# Substitutions in an antibody Fv modelled against 7,8-dihydroneopterin aldolase

Target, 7,8-dihydroneopterin aldolase from Bacteroidota: MENRITINDIRSYAFHGCMAEEEKTGAFFRTDVEMETDFRQAAENDDISGTVNYAAVYGIVQAEMKIRSRLIENVAYRIFVSIKKTFPQIKHLRIRVAKLNPPMDGNVGSAAVEIND

Starting Fv: VH: DVQLQESGPSLVKPSQTLSLTCSVTGDSKDIYLWSWIRKFPGNRLEYMGYVDVFGNTDYNPSLKSRISITRDTSKNQYYLDLNSVTTEDTATYYCANRNGDYWGQGTLVTVSA VL: DIVLTQSPATLSVTPGNSVSLSCRASQSIGSYLHWYQQKSHESPRLLIKFANELQSGIPSRFSGSGSGTDFTLSINSVETEDFGMYFCQQLYEQLPTFGGGTKLEIK

The site spans strand residues Arg11, Ser12, Tyr13 and Phe28, loop residues Phe15 and Arg68, and helix residues Glu23, Lys24, Tyr58, Gln62 and Lys66. Binder residues are labelled HC (heavy chain) or LC (light chain) and numbered sequentially along each chain; unlabelled residues belong to the target.

All structures and binding outcomes here are computed, not measured. Each candidate is compared with the parent sequence, the best design up to that point.

## HC Leu33 to Arg, HC Thr57 to Asn and LC Tyr32 to Arg

If these substitutions are made, binding is likely to be far poorer. In the parent, HC Leu33 (CDR-H1) lies against Tyr13 and Phe15, the HC Thr57 backbone (CDR-H2) hydrogen-bonds to Lys66, and LC Tyr32 (CDR-L1) hydrogen-bonds to Glu23 while contacting Lys24 and Arg68. The candidate cannot be placed reliably. Arginine may suit neither the aromatic patch nor the nearby positive charges, but the causes are not separable.

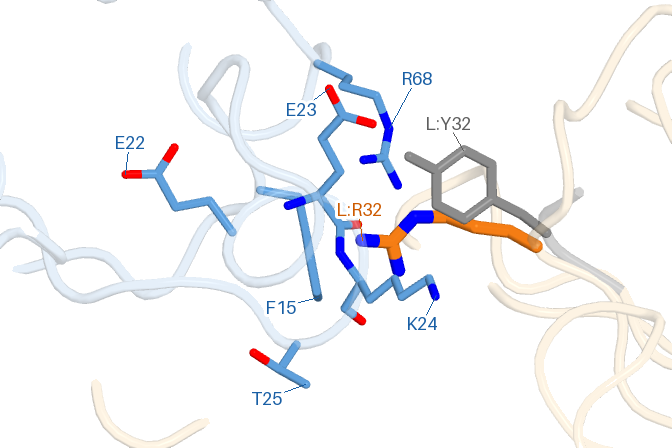
LC Tyr32 to Arg, overlaid on the parent's pose near Glu23, Lys24 and Arg68, with the old side chain gray, the new one orange and target residues blue. Dashes in these pictures mark polar contacts in a single prediction; the text counts only contacts that most of the models share.

## HC Val53 to Ile, LC Leu91 to Phe and LC Gln94 to Arg

Relative to the parent sequence, this combination makes the predicted interaction much weaker. HC Val53 (CDR-H2) originally contacts Phe28. In CDR-L3, LC Leu91 grazes Arg68, and LC Gln94 hydrogen-bonds to the Tyr13 backbone while resting against Phe15 and Lys66. No dependable pose emerges, possibly because all three replacements are larger.

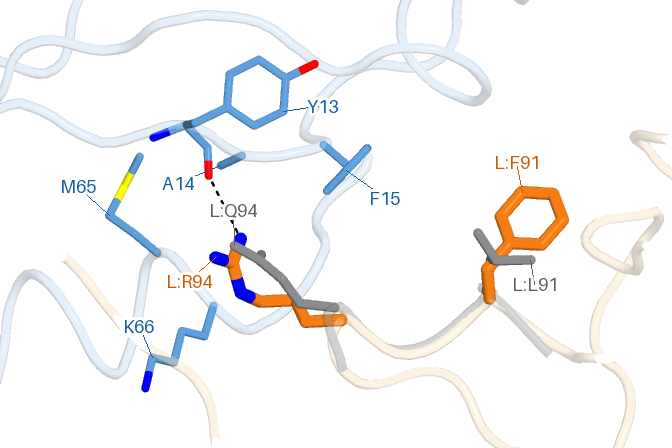
LC Gln94 to Arg and LC Leu91 to Phe, with Tyr13, Phe15 and Lys66.

## LC Gln94 to Glu

The LC Glu94 form is predicted to grip the target less tightly. It still meets Phe15 and Lys66 but loses the hydrogen bond to the Tyr13 backbone. Glutamate lacks the amide donor, and its charge may be costly to bury beside Phe15.

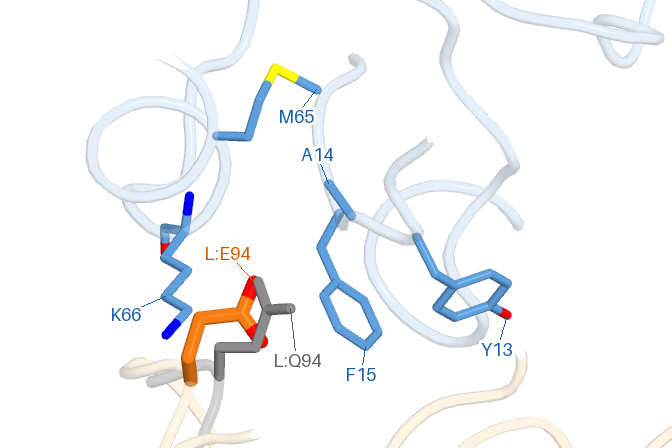
LC Gln94 to Glu, with Tyr13, Phe15 and Lys66.

## HC Thr57 to Trp

With this substitution, binding is expected to stay about level. The backbone hydrogen bond to Lys66 gives way to marginal contact, while LC Tyr32 gains a hydrogen bond to Arg68. The large ring apparently finds little to engage.

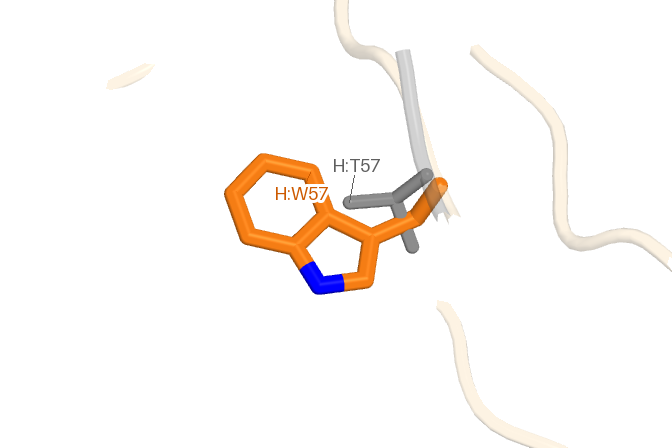
HC Thr57 to Trp, with no target residue close enough to draw.

## HC Tyr32 to Asp, LC Tyr32 to Thr and LC Glu53 to Tyr

This candidate is predicted to bind far less tightly than the parent sequence, and its placement is uncertain. It removes the HC Tyr32 ring (CDR-H1) from Tyr13 and Phe28, the LC Tyr32 ring from Glu23, Lys24 and Arg68, and the LC Glu53 charge (CDR-L2) from its salt bridge with Lys24. Any of these losses could contribute.

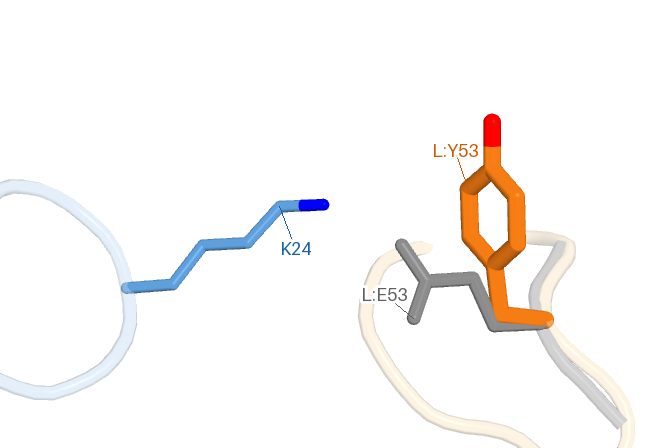
LC Glu53 to Tyr, overlaid on the parent's pose beside Lys24.

## HC Thr57 to Asn

If this substitution is made alone, binding is likely to be comparable. The hydrogen bond to Lys66 persists, as it uses the binder's backbone. This suggests that the first candidate suffers from one or both arginines.

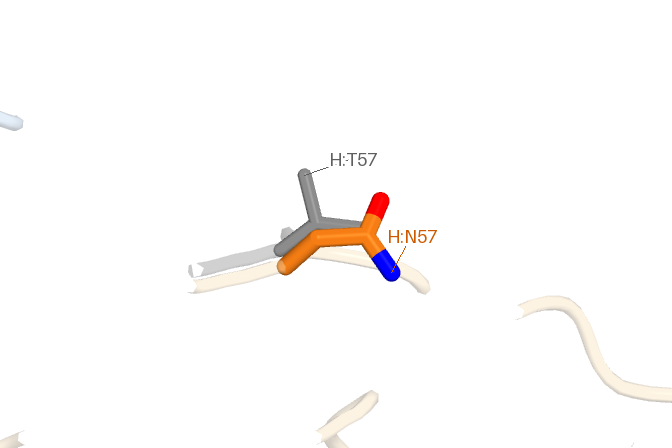
HC Thr57 to Asn, with no target residue in drawing range.

## HC Phe54 to Lys

Lysine here makes the modelled interaction much weaker. HC Phe54 (CDR-H2) covers Arg11, Ser12 and Phe28, whereas the candidate has no trustworthy pose. A flexible cation probably cannot replace that flat surface, especially beside Arg11.

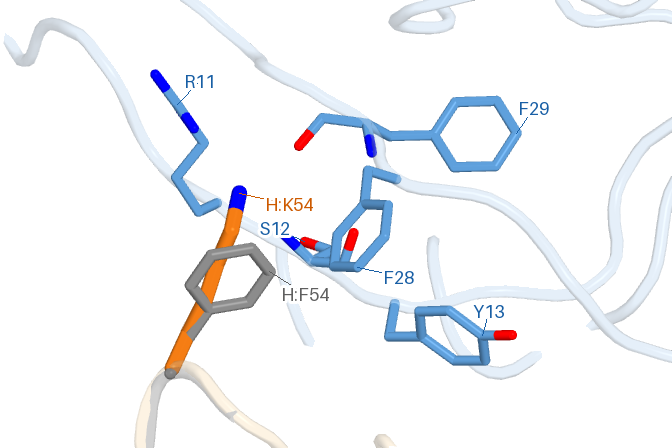
HC Phe54 to Lys, overlaid on the parent's pose near Arg11, Ser12 and Phe28.

## HC Asp52 to Pro, HC Asn56 to Asp and HC Thr57 to Gly

This form is predicted to hold the target far less tightly. In the parent, HC Asp52 brushes Tyr13, HC Asn56 hydrogen-bonds to Tyr58 and the Arg11 backbone, and HC Thr57 bonds to Lys66. The candidate's position is unresolved. Proline and glycine may reshape CDR-H2, although no substitution is isolated.

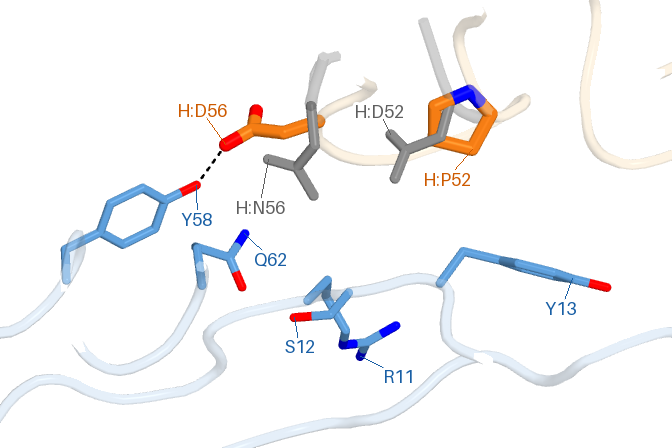
HC Asn56 to Asp and HC Asp52 to Pro, with Arg11, Tyr13 and Tyr58.

## LC Tyr32 to His

With this substitution, binding is expected to increase, and the candidate becomes the parent sequence. Histidine stays against Glu23 and Arg68 but gives up the Glu23 hydrogen bond and the Lys24 contact. These losses do not explain the gain; a smaller side chain may fit more easily among the charged residues.

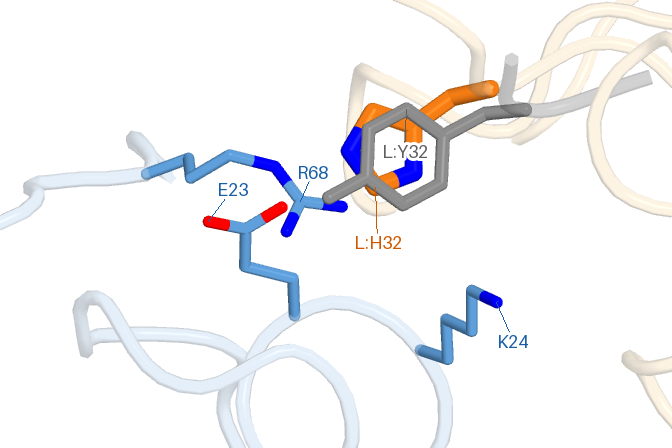
LC Tyr32 to His, with Glu23, Lys24 and Arg68.

## LC Gln55 to Glu

This candidate is predicted to bind about as tightly as the parent sequence, which is retained. Neither side chain makes lasting target contact from this CDR-L2 position, so the added charge apparently has no partner.

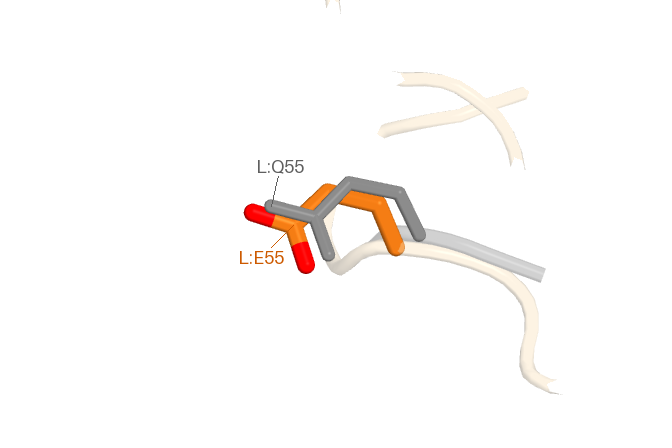
LC Gln55 to Glu, with no target residue close enough to draw.

## HC Tyr32 to His, LC His32 to Met and LC Gln94 to Met

If these substitutions are made, binding is likely to be better, and all three are carried forward. HC His32 keeps contact with Tyr13 and Phe28 and adds a hydrogen bond to Tyr13. LC Met32 stays against Glu23 and exchanges Arg68 for Lys24. LC Met94 retains Phe15 and Lys66 without the Tyr13 backbone bond.

Since LC Glu94 also lacks that bond, an uncharged, hydrophobic side chain may be the better match for Phe15. No single substitution can be credited, however.

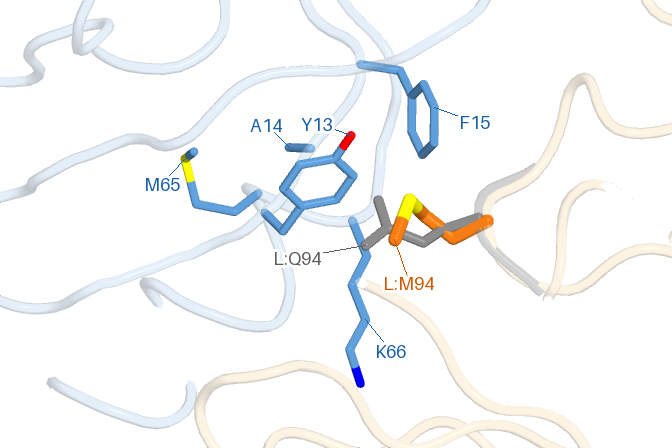
LC Gln94 to Met, with Tyr13, Phe15 and Lys66.

## HC Thr57 to Lys

Relative to the parent sequence, lysine leaves the predicted interaction neither stronger nor weaker, and threonine stays. The backbone bond to Lys66 remains, again suggesting that this side chain matters little.

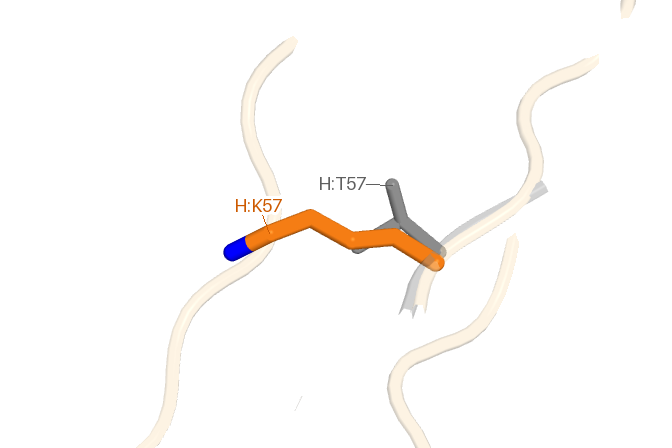
HC Thr57 to Lys, with no target residue in drawing range.

## HC Asn56 to Val

The HC Val56 form is predicted to grip the target more tightly and becomes the parent sequence. The hydrogen bonds to Tyr58 and the Arg11 backbone are replaced by contact with Gln62. Those bonds may barely repay the cost of stripping water from asparagine, a cost that nonpolar valine avoids.

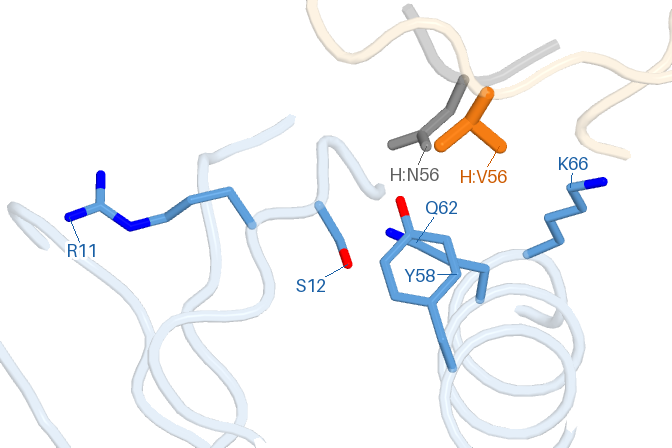
HC Asn56 to Val, with Arg11, Tyr58 and Gln62.

## HC Phe54 to Ala

With alanine here, binding is expected to fall sharply. Coverage of Arg11, Ser12 and Phe28 shrinks to a glancing touch on Arg11. Elsewhere, LC Leu91 loses its backbone hydrogen bond to Arg68, and LC Tyr92 no longer rests against that residue. Together with the lysine result, this suggests that the ring anchors the wider interface.

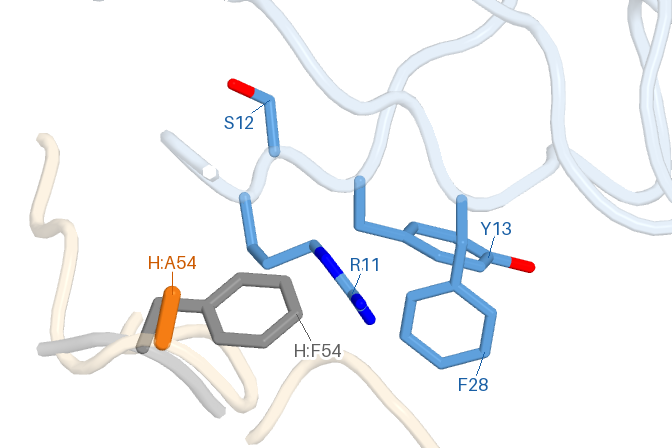
HC Phe54 to Ala, with Arg11, Ser12, Tyr13 and Phe28.

## LC Gln55 to Glu

In the current background, this candidate is predicted to bind as tightly as the parent sequence and is not adopted. The position remains out of steady contact. LC Met32 regains an apparently intermittent Lys24 contact, without evident benefit.

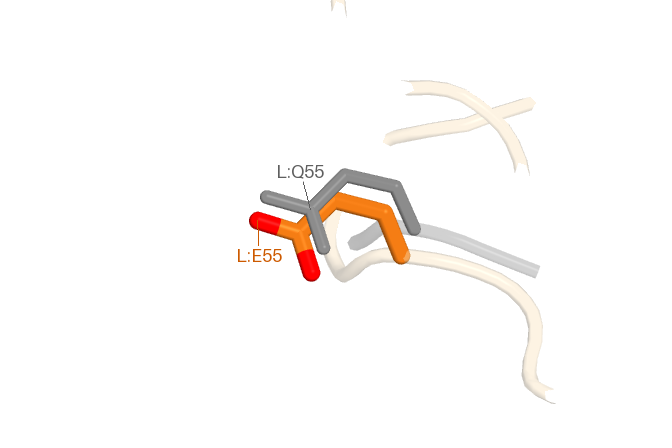
LC Gln55 to Glu, with no target residue near enough to show.

## HC Asp58 to Tyr

If this CDR-H2 substitution is made, binding is likely to be far poorer. Both side chains contact Lys66, but with tyrosine, LC Met94 loses Lys66, LC Leu91 loses its Arg68 bond, and LC Tyr92 no longer lies against Arg68. The ring may displace CDR-L3. It also removes a complementary charge, which forms a salt bridge with Lys66 in the starting design, though not in this parent.

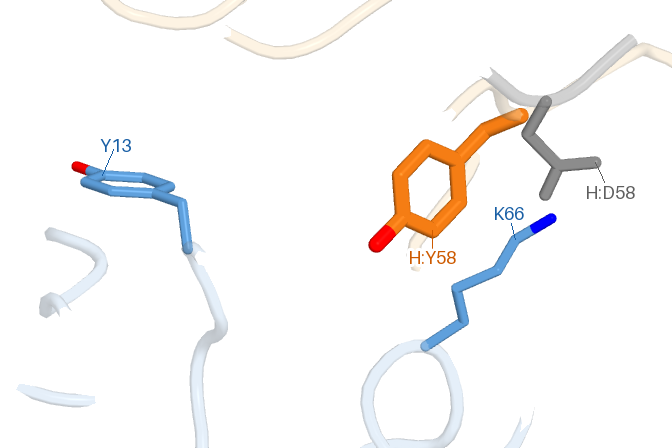
HC Asp58 to Tyr, with Tyr13 and Lys66.

## LC Met32 to Tyr

Restoring tyrosine makes the predicted interaction weaker, so methionine stays. Methionine contacts Glu23, whereas tyrosine contacts and hydrogen-bonds to both Glu23 and Arg68. The added bonds do not account for the decline, but tyrosine also trails histidine here, consistent with a preference for less bulk.

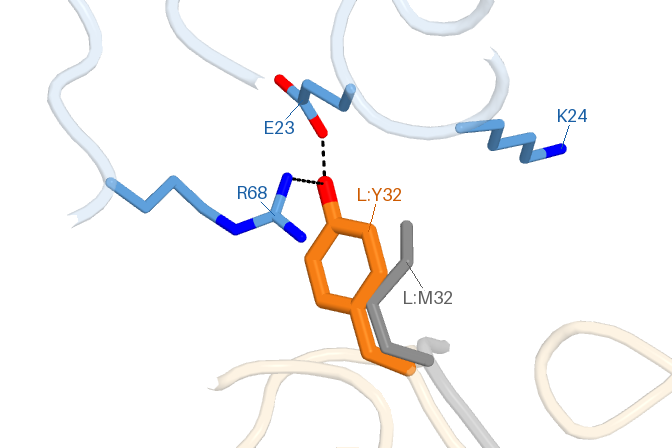
LC Met32 to Tyr, with Glu23, Lys24 and Arg68.

## The final design and the target's preferences

The best design carries HC His32, HC Val56, LC Met32 and LC Met94. It has a confidently modelled interface and is predicted to bind far better than the starting Fv.

Final Fv: VH: DVQLQESGPSLVKPSQTLSLTCSVTGDSKDIHLWSWIRKFPGNRLEYMGYVDVFGVTDYNPSLKSRISITRDTSKNQYYLDLNSVTTEDTATYYCANRNGDYWGQGTLVTVSA VL: DIVLTQSPATLSVTPGNSVSLSCRASQSIGSMLHWYQQKSHESPRLLIKFANELQSGIPSRFSGSGSGTDFTLSINSVETEDFGMYFCQQLYEMLPTFGGGTKLEIK

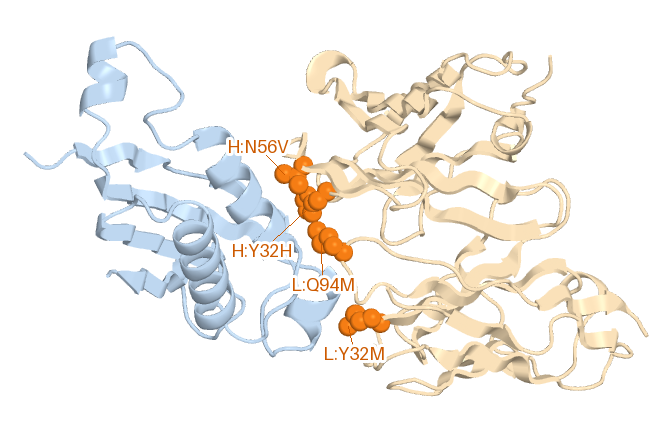
The final complex, with the target pale blue, the binder pale orange and side chains that differ from the start as orange spheres.

The predictions favor an aromatic ring at HC 54 over Arg11, Ser12 and Phe28, a small acidic residue at HC 58 beside Lys66, and a compact nonpolar residue at HC 56 against Gln62. At LC 32, histidine or methionine is preferred to tyrosine. LC Met94 and HC His32 are compatible with the aromatic patch of Tyr13, Phe15 and Phe28, although their individual contributions are unknown.

The final interface also relies on contacts never tested alone: HC Leu33 and HC Arg98 at Phe15, LC Phe50 and the LC Glu53 salt bridge at Lys24, and the backbones of LC Leu91 and LC Tyr92 at Arg68. HC 57 and LC 55 tolerate the single substitutions tried.

The predictions disfavor lysine or alanine at HC 54, tyrosine at HC 58 and glutamate at LC 94. At this site, they appear to reward close-fitting side chains more than additional hydrogen bonds.